The target is a LysR substrate binding domain-containing protein from Micrococcaceae, possibly a single domain of it. Its site combines an exposed strand edge, a neighboring hydrophobic helix face and a polar loop.

Target sequence: MPETTSLELVLIGVEKRYCAMSVDDSLATKRTVTLAQVATAPLAINDRTGSTRLDLWPDGGHPHHTIPTNDVDDWLTVISSGKARGITAESTAHQYRRQGLTYRAVRDGPPVPVYAAWTKKDPPAMLQDIITLLAGL

Starting minibinder, 91 residues: MRRIDLRRLSLDNAPAEGAPRVEYLRAALEDVPDDDPARDVLDRLDDDPRSVQVYSIQGDDFWARRVRDVLRRNGIDPAAAPGRMLVLAAN

In silico complex, binder last:
């Protein structure tokens, strides 16, 4: 009988979504923003992570224009120049910094769930203890 | 997209990134019940395969480091576990 590699998951946390913008953006004076506010400017599309997606907005509420970008460096450049805004996850916002660019939490953005995963066939030792510790995060 | 032979899949043999990793995850999650939290990952893979980010807990990514820190603080050596874990973020 062929063995299957099936994953089991446990939710370990969630990330907030952040809007990336130029420091000169009108939203940069705010502590947090909404999806509707983000949609008032073009959206730079980060093809590498899929974290920038139009279905975050209700019907008709998404940005009117998108600007495709080739990689994270291009994405950051387009945004820091003031040509577009971006949406990304909290961990990405902490990792990628650039002069002229700032981040604001999107208070009504859906969270990004984060899971720990392992194969049923080859679980880590002490699995139940690990699940208990990580599910408490 | 080419299908990955599940009989040869392991976390050690998972493709590093890109479309092959997406097909690996889809195949590994194929039989998830509708009410399982893992359904969120499958839904994201269906909508945009690039939206699922994968981290080895042995790596330097933010979530991998956080998981290892929690385990160490509670007396569990992440390097001593015989199995392997991944971290999945479903953007």
């Amino acid at each position: 009988m062929p063995e299957t590699t099936s994953l089991e998951l446990v939710l370990i946390g969630v990330e907030k979504r952040y809007c990336a913008m130029s420091v000169d953006d009108s939203l940069a004076t705010k502590r947090t923003v909404t999806l509707a506010q983000v949609a008032t400017a073009p959206l730079a599309i980060n093809d590498r992570t899929g974290s920038t997606r139009l279905d975050l907005w209700p019907d008709g509420g998404h940005p009117h224009h998108t600007i495709p970008t080739n990689d994270v460096d291009d994405w950051l450049t387009v945004i820091s120049s003031g040509k577009a805004r971006g949406i990304t996850a909290e961990s990405t916002a902490h990792q990628y910094r650039r002069q002229g660019l700032t981040y604001r939490a999107v208070r009504d953005g859906p969270p990004v769930p984060v899971y720990a995963a392992w194969t049923k066939k080859d679980p880590p030792a002490m699995l139940q203890d690990i699940i208990t510790l990580l599910a408490g995060l | 997209m080419r299908r990955i032979d599940l009989r040869r899949l392991s976390l050690d043999n998972a493709p590093a990134e890109g479309a092959p990793r997406v097909e690996y995850l889809r195949a590994a999650l194929e039989d998830v019940p509708d009410d399982d939290p893992a359904r969120d990952v499958l839904d994201r893979l269906d909508d945009d395969p690039r939206s699922v980010q994968v981290y080895s807990i042995q790596g330097d990514d933010f979530w991998a480091r956080r998981v290892r820190d929690v385990l160490r603080r509670n007396g569990i050596d992440p390097a001593a576990a015989p199995g392997r874990m991944l971290v999945l973020a479903a953007n």

All structures here are models, and the binding effects estimated from them have not been tested by experiment.

At the start, the binder's second strand pairs with target Pro113, Tyr115 and Ala117. Its fourth helix covers target Ile130, Leu133 and Leu134, and its second helix meets target Leu7. Each design is compared with the baseline, the best design so far. Residues belong to the binder unless assigned to the target.

## Design 1

Gln53→Arg/Ala89→Gln alters both strands. Gln53 rests on target Thr49, while Ala89 only grazes target Val112, Pro113 and Val114. Computed binding goes up, and this becomes the baseline. Arg53 keeps the threonine contact, and Gln89 extends lightly toward target Glu15 and Ser91. Glutamine may suit those polar neighbors, but neither mutation is tested alone.

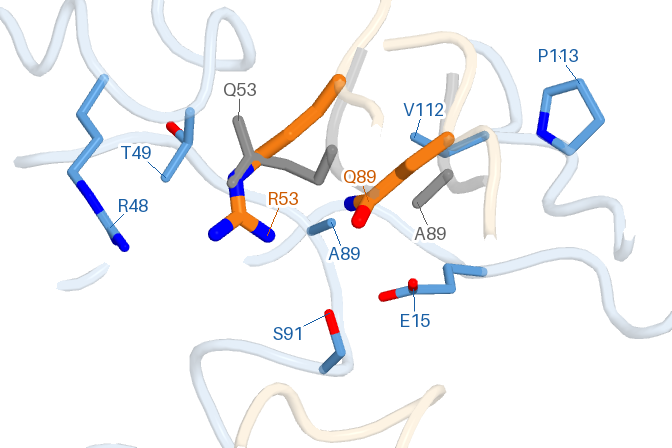
Ala89→Gln/Gln53→Arg near target Glu15, Thr49 and Ser91, with old side chains gray, new ones orange and target residues blue. These views use one predicted model apiece and draw its polar contacts as dashes; the description keeps to bonds found in a majority of the models.

## Design 2

Phe62→Gln/Leu86→Phe replaces a fourth-helix ring lying on target Ser91 and a strand residue whose backbone bonds to target Ala117. The pair is predicted to destabilize the complex greatly. Gln62 finds no steady partner, Phe86 packs against target Leu7 and Ala117, and the binder shifts. Lost helix packing or added strand bulk could be responsible.

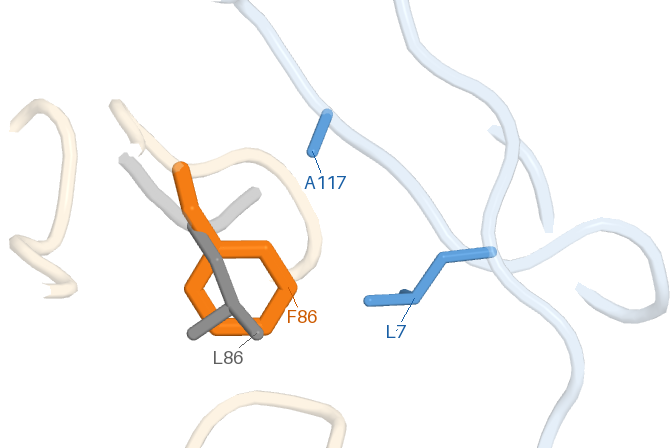
Leu86→Phe beside target Leu7 and Ala117.

## Design 3

In Arg44→Glu/Met85→Trp/Leu86→Ile/Asn91→Ser, Arg44 starts near the like charge of target Arg53, and Met85 on target Trp118 and Ile130. Leu86 pairs with the target strand, and Asn91 bonds to the polar loop. Computed binding falls sharply. Yet the repulsion is gone and Trp85 touches more, including target Pro124 and Leu134, so the contacts offer no clear explanation.

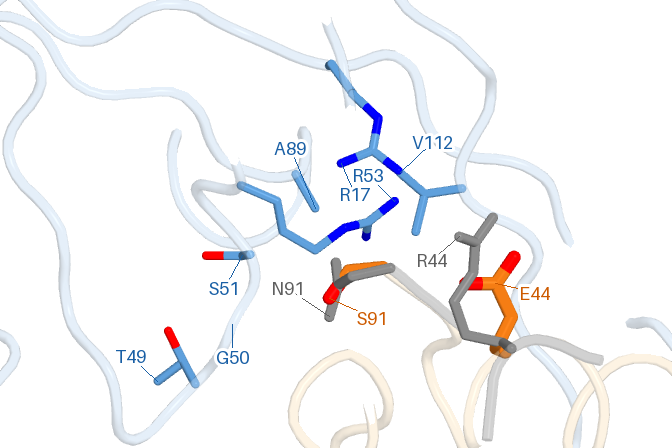
Asn91→Ser/Arg44→Glu near target Arg17, Ser51 and Arg53.

## Design 4

Arg84→Trp/Met85→Val changes the loop before the second strand, where Arg84 brushes target Trp118 and Met85 packs against target Trp118 and Ile130. The predicted effect is negative. Trp84 finds target Pro124, but Val85 hardly reaches the target, suggesting that valine is too short to replace methionine.

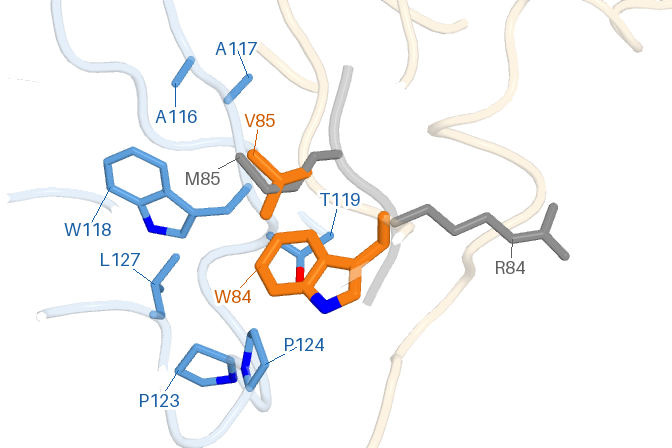
Met85→Val/Arg84→Trp near target Ala116, Trp118 and Pro124.

## Design 5

Leu29→Ile/Trp63→Met/Leu86→Phe/Gln89→Met alters two helices and the paired strand. Leu29 touches target Leu7, while Trp63 covers target Ile12, Gly13 and Val114 and hydrogen-bonds to target Glu15. This is expected to be a much weaker binder. Met63 retains only target Val114, and Ile29 loses its contact. New packing by Phe86 and Met89 apparently cannot compensate.

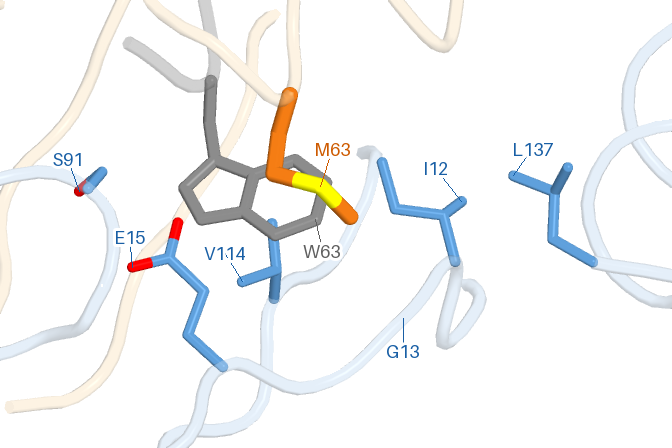
Trp63→Met among target Ile12, Gly13, Glu15 and Val114.

## Design 6

Arg53→Lys/Phe62→Met/Arg65→Asp/Arg84→Gln replaces the residues on target Thr49 and Ser91, respectively, and two arginines with little or no contact. Computed binding goes down. Met62 still meets the serine, but Lys53 only skims the threonine. Looser packing may contribute, as may the reduced positive charge.

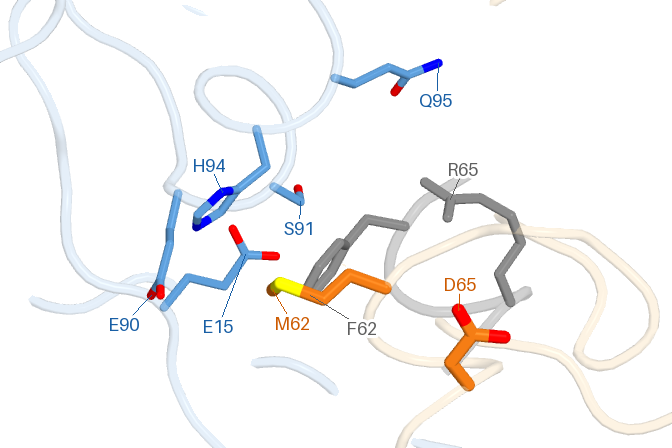
Phe62→Met/Arg65→Asp near target Ser91, His94 and Gln95.

## Design 7

Gly59→Gln/Phe62→Ala/Leu88→Pro/Gln89→Ala includes Phe62, on target Ser91, and Leu88, backbone-bonded to target Tyr115; the other two make little or no contact. The combination is predicted to be very harmful. No reliable bound arrangement emerges. Proline lacks the amide hydrogen used in strand pairing, making it a plausible but unisolated cause.

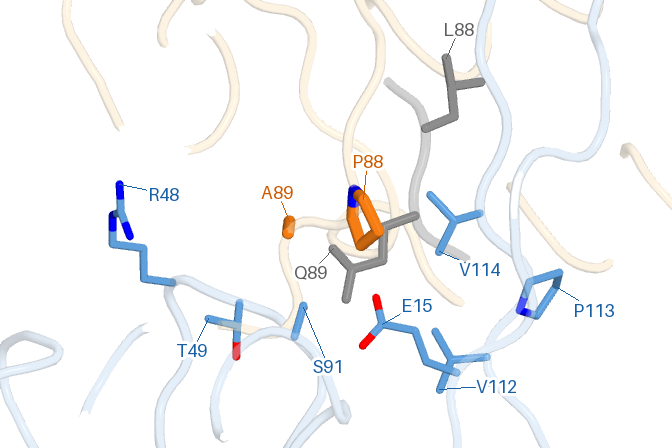
Leu88→Pro/Gln89→Ala overlaid on the baseline pose, near target Val112, Pro113 and Val114.

## Design 8

Leu6→Asn/Asp60→Thr changes a first-helix residue and a loop residue, neither in steady contact with the target. A weaker binder is expected. Asn6 now touches target Thr5, and Thr60 grazes target Gln95. These additions do not explain the decline, though asparagine may support the helix less well than leucine.

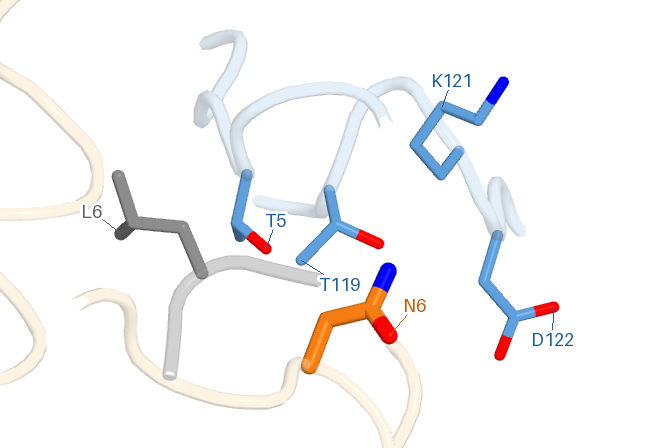
Leu6→Asn near target Thr5 and Thr119, with the old binder overlaid on the new pose.

## Design 9

Asp40→Ala/Asp46→Asn/Leu86→Ile/Val87→Ile removes two third-helix charges and reshapes the second strand. Asp40 and Val87 lightly touch target Tyr115, Asp46 has no steady partner, and Leu86 bonds to target Ala117. The set is predicted to stabilize the complex and is carried forward.

Ile86 and Leu88 now pack against target Ala117, Ile87 brushes target Ile12, and Gln89 hydrogen-bonds to target Glu15 and Ser91. Strand-favoring isoleucine may improve the fit. However, Ile86 and the same glutamine bonds also appear in Design 3, so they do not guarantee a gain.

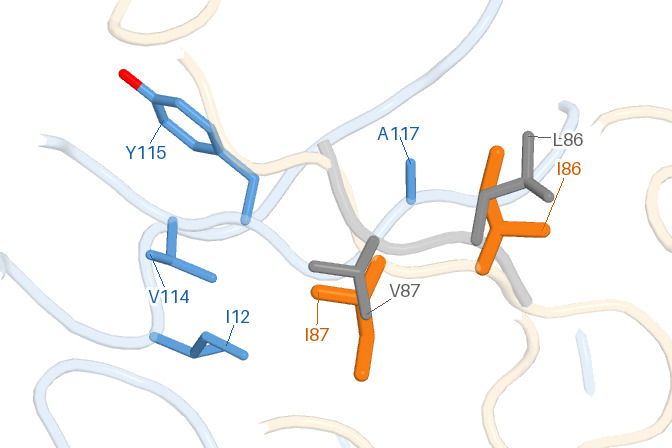
Leu86→Ile/Val87→Ile along target Ile12, Val114, Tyr115 and Ala117.

## Design 10

Arg2→Asn/Arg84→Tyr/Leu88→Ser/Gln89→Ser replaces the unengaged Arg2, the salt-bridge partner of target Asp122, and two strand residues bonded to target Tyr115, Glu15 and Ser91. Computed binding drops steeply. Tyr84 gains hydrophobic contacts, but those bonds disappear and the binder shifts, with Met85 replacing Ile86 opposite target Ala117. The small serines may let the strand slip out of register.

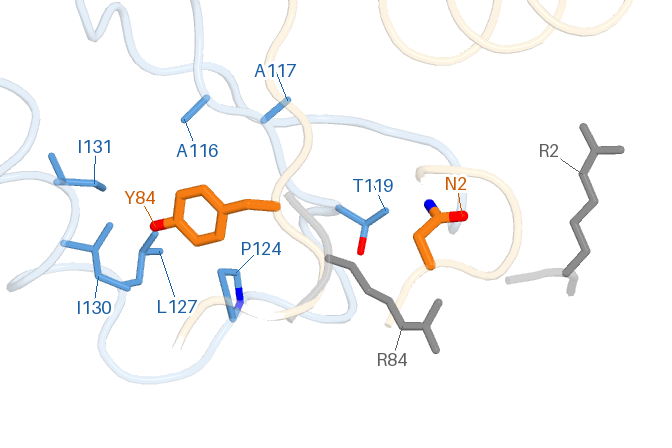
Arg84→Tyr/Arg2→Asn with target Pro124, Leu127 and Ile130, the old binder overlaid on the new pose.

## Design 11

In Met1→Lys/Pro37→Trp/Ala81→Ile/Ala90→Tyr, Pro37 and Ala90 start with their backbones bonded to target Tyr115 and Pro113, respectively; the others make glancing contacts. The predicted effect is negative. Trp37, Ile81 and Tyr90 all add packing, but the binder moves and its second helix leaves target Leu7. The extra bulk probably displaces it.

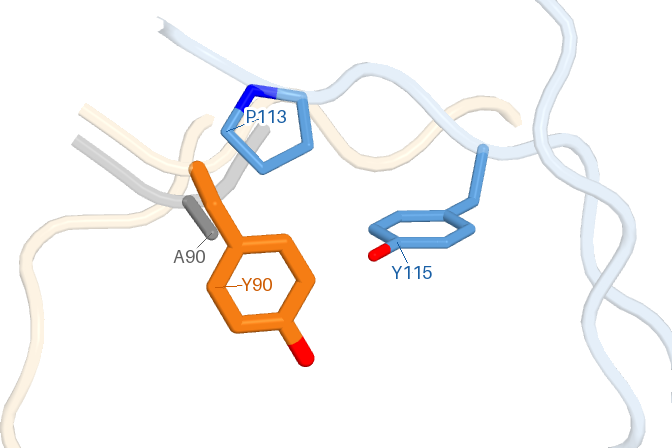
Ala90→Tyr beside target Pro113 and Tyr115.

## Design 12

Arg50→Tyr/Trp63→Tyr swaps an arginine skimming the target's polar loop and the tryptophan bonded to target Glu15. The complex is predicted to be strongly destabilized. Tyr50 remains peripheral, while Tyr63 keeps some packing but loses that bond and the contact with target Gly13. With Design 5, this suggests that tryptophan's broad ring and NH donor both matter.

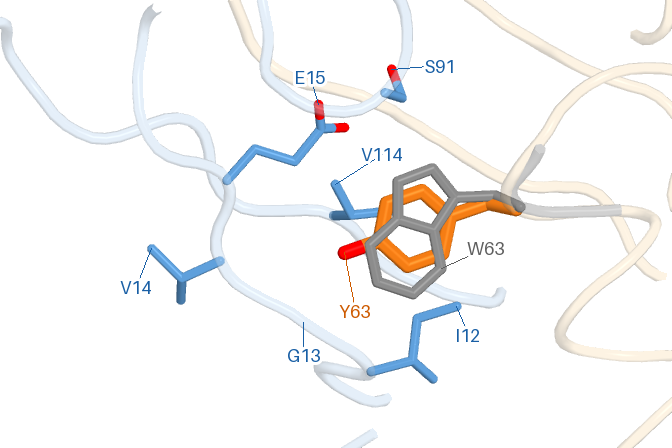
Trp63→Tyr among target Ile12, Gly13, Glu15 and Val114.

## Design 13

Ala28→Arg/Pro82→Arg changes an alanine that packs and backbone-bonds with target Leu7, plus a loop proline without steady contact. The pair is predicted to be roughly neutral, and the baseline stays. Arg28 meets target Thr5, perhaps offsetting the loss of target Leu7 contacts at positions 28 and 29.

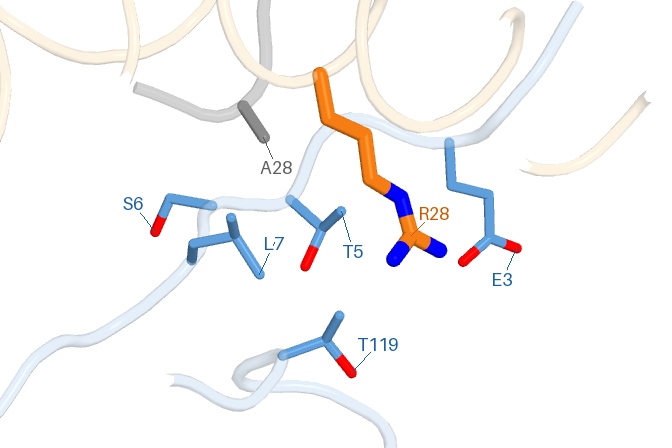
Ala28→Arg near target Thr5, Ser6 and Leu7.

## Design 14

Ala28→Tyr/Leu29→Phe/Asp61→Val/Gln89→Lys alters both residues on target Leu7, an aspartate grazing target Gln95, and the glutamine bonded to target Glu15 and Ser91. Computed binding goes down. Lys89 keeps both partners and forms a salt bridge with the glutamate, but neither new aromatic residue holds target Leu7. That loss may outweigh the charge pairing.

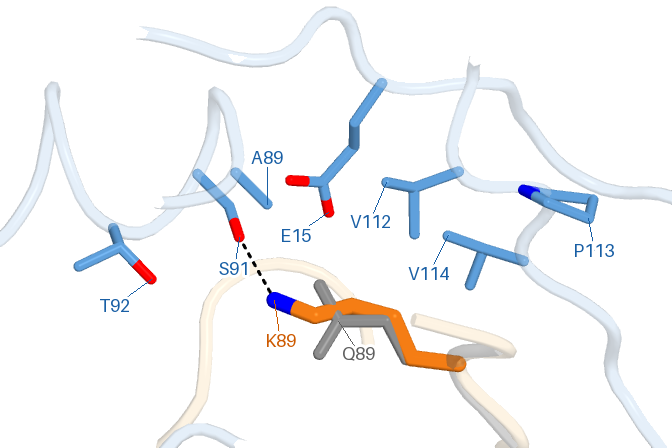
Gln89→Lys near target Glu15, Ser91 and Val112.

## Design 15

Pro37→Ile/Leu71→Ile affects the third helix at target Tyr115 and the fourth at target Ile130. A far weaker binder is expected. Both isoleucines touch the same partners, yet the pose shifts and contacts with target Leu7 and Leu9 are lost. Beta-branched side chains suit helices poorly and may alter how these two sit.

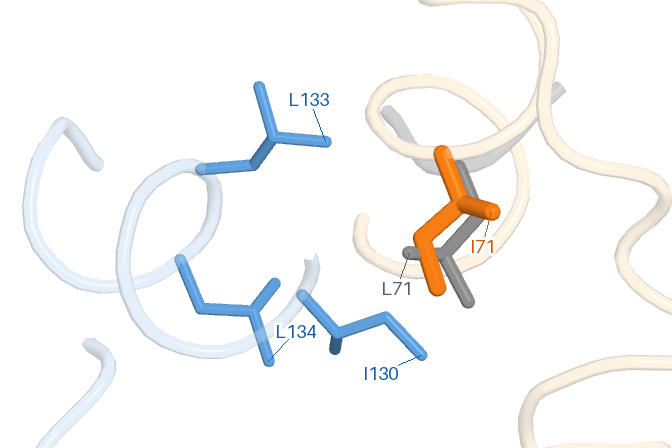
Leu71→Ile facing target Ile130, Leu133 and Leu134.

## Design 16

Ile76→Leu/Asn91→Ser changes a loop residue on target Met126 and the terminal residue, whose backbone bonds to target Arg17 and Arg53. The pair is predicted to be helpful and enters the baseline. Leu76 additionally reaches target Asp129, Ile130 and Leu133, while Leu71 gains target Leu134. Ser91 preserves the earlier contacts, so fuller coverage of the target helix is the likelier explanation, though it is not isolated.

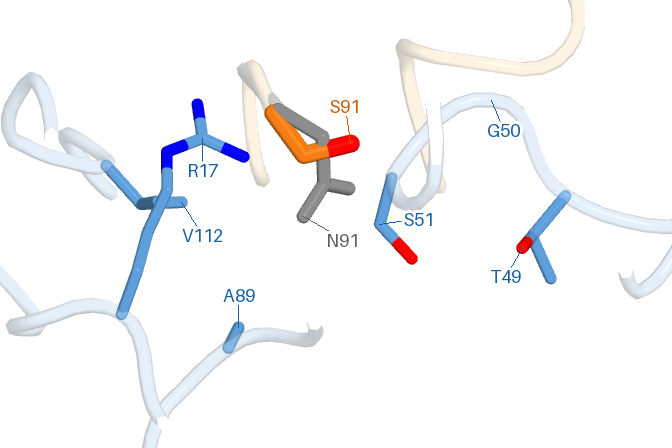
Asn91→Ser near target Arg17, Gly50 and Ser51.

## Design 17

Asn74→Leu/Ile87→Val replaces a helix residue on target Leu133 and reverts a strand residue lightly touching target Ile12 and Val114. Computed binding declines. Leu74 spreads over the target helix and Val87 packs against target Ile12, but Leu71 loses target Leu134. Leu74 may compete for the surface that Leu76 already covers.

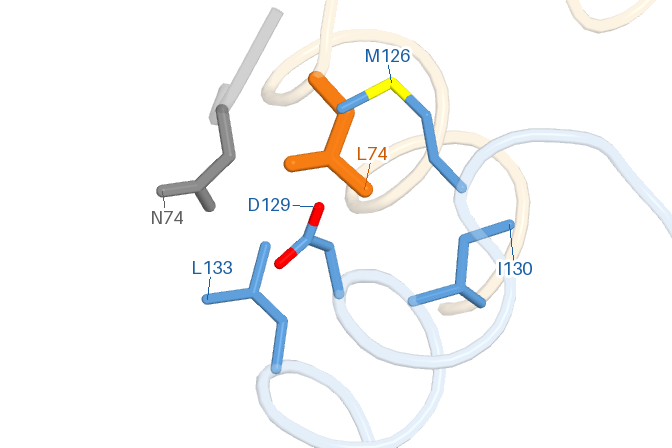
Asn74→Leu against target Met126, Asp129, Ile130 and Leu133.

## Design 18

Arg3→Lys/Leu29→Ala/Ser51→Ala/Ser91→Asn involves, in order, a salt bridge to target Asp122, packing on target Leu7 and Leu9, contact with target Gly50, and backbone bonds to target Arg17 and Arg53. The predicted effect is strongly negative. All those interactions disappear. Earlier baselines accommodate Asn91, so the other mutations, including the loss of leucine's hydrophobic reach, seem likelier causes.

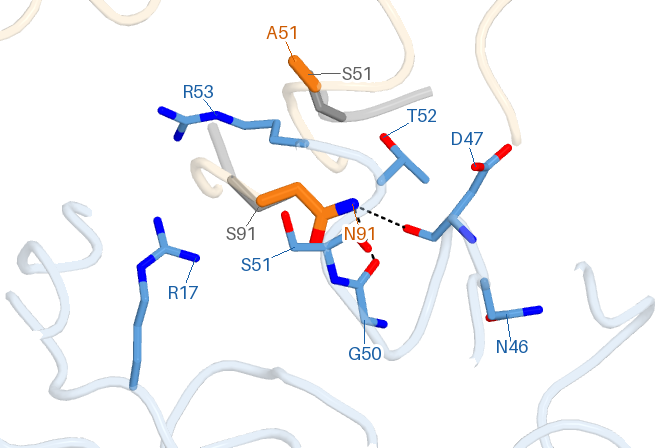
Ser91→Asn/Ser51→Ala near target Arg17, Gly50 and Arg53.

## Design 19

Tyr24→Leu/Leu29→Ile modifies the second helix, where Tyr24 brushes target Thr5, Leu7 and Thr119, and Leu29 rests on target Leu7 and Leu9. The pair is predicted to be very harmful. Neither replacement holds a steady contact, the binder shifts, and Arg3 loses its salt bridge. The original pair probably helps position this side of the binder.

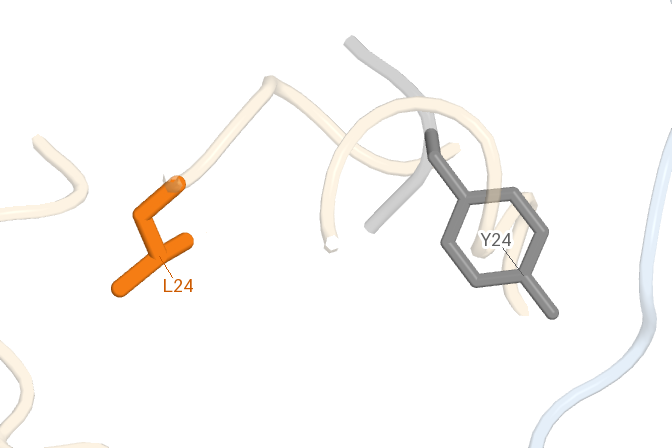
Tyr24→Leu with the old binder overlaid on the new pose and no target residue near enough to draw.

## What the predictions favor

Design 16 is the best overall and is expected to be a much stronger binder than the start. It carries Asp40→Ala/Asp46→Asn/Gln53→Arg/Ile76→Leu/Leu86→Ile/Val87→Ile/Ala89→Gln/Asn91→Ser, and its interface is modeled with confidence.

Final sequence: MRRIDLRRLSLDNAPAEGAPRVEYLRAALEDVPDDDPARAVLDRLNDDPRSVRVYSIQGDDFWARRVRDVLRRNGLDPAAAPGRMIILQAS

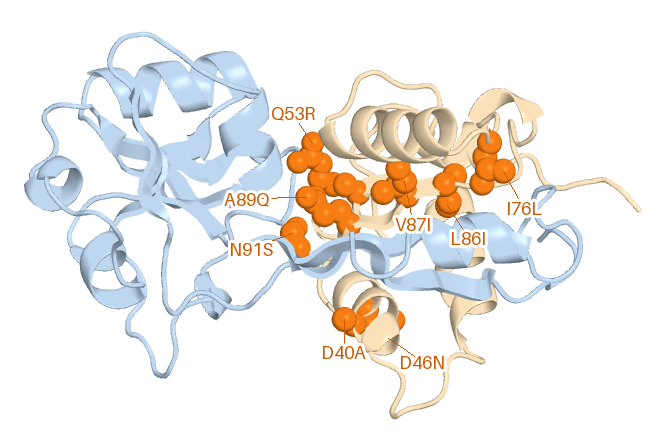
The final complex, with the target pale blue, the binder pale orange and side chains that differ from the start as orange spheres.

Because mutations come in groups, preferences at single positions are inferences. The predictions favor a strand paired with target Ala117, Tyr115 and Pro113 through Ile86, Leu88 and Ala90, with a long polar Gln89 reaching target Glu15 and Ser91. Beside it, they favor Phe62 and a tryptophan at 63 that both packs and donates a hydrogen bond.

The target helix is best covered by nonpolar side chains such as Leu71, Leu76 and Met85, and target Leu7 and Leu9 by leucine at 29, where every replacement tried loses contact. Arg3 and Arg84 complement the charge of target Asp122.

The predictions disfavor proline or serine within the paired strand, beta-branching at helix positions 29, 37 and 71, and added bulk that gains local contacts while moving the binder off its existing ones.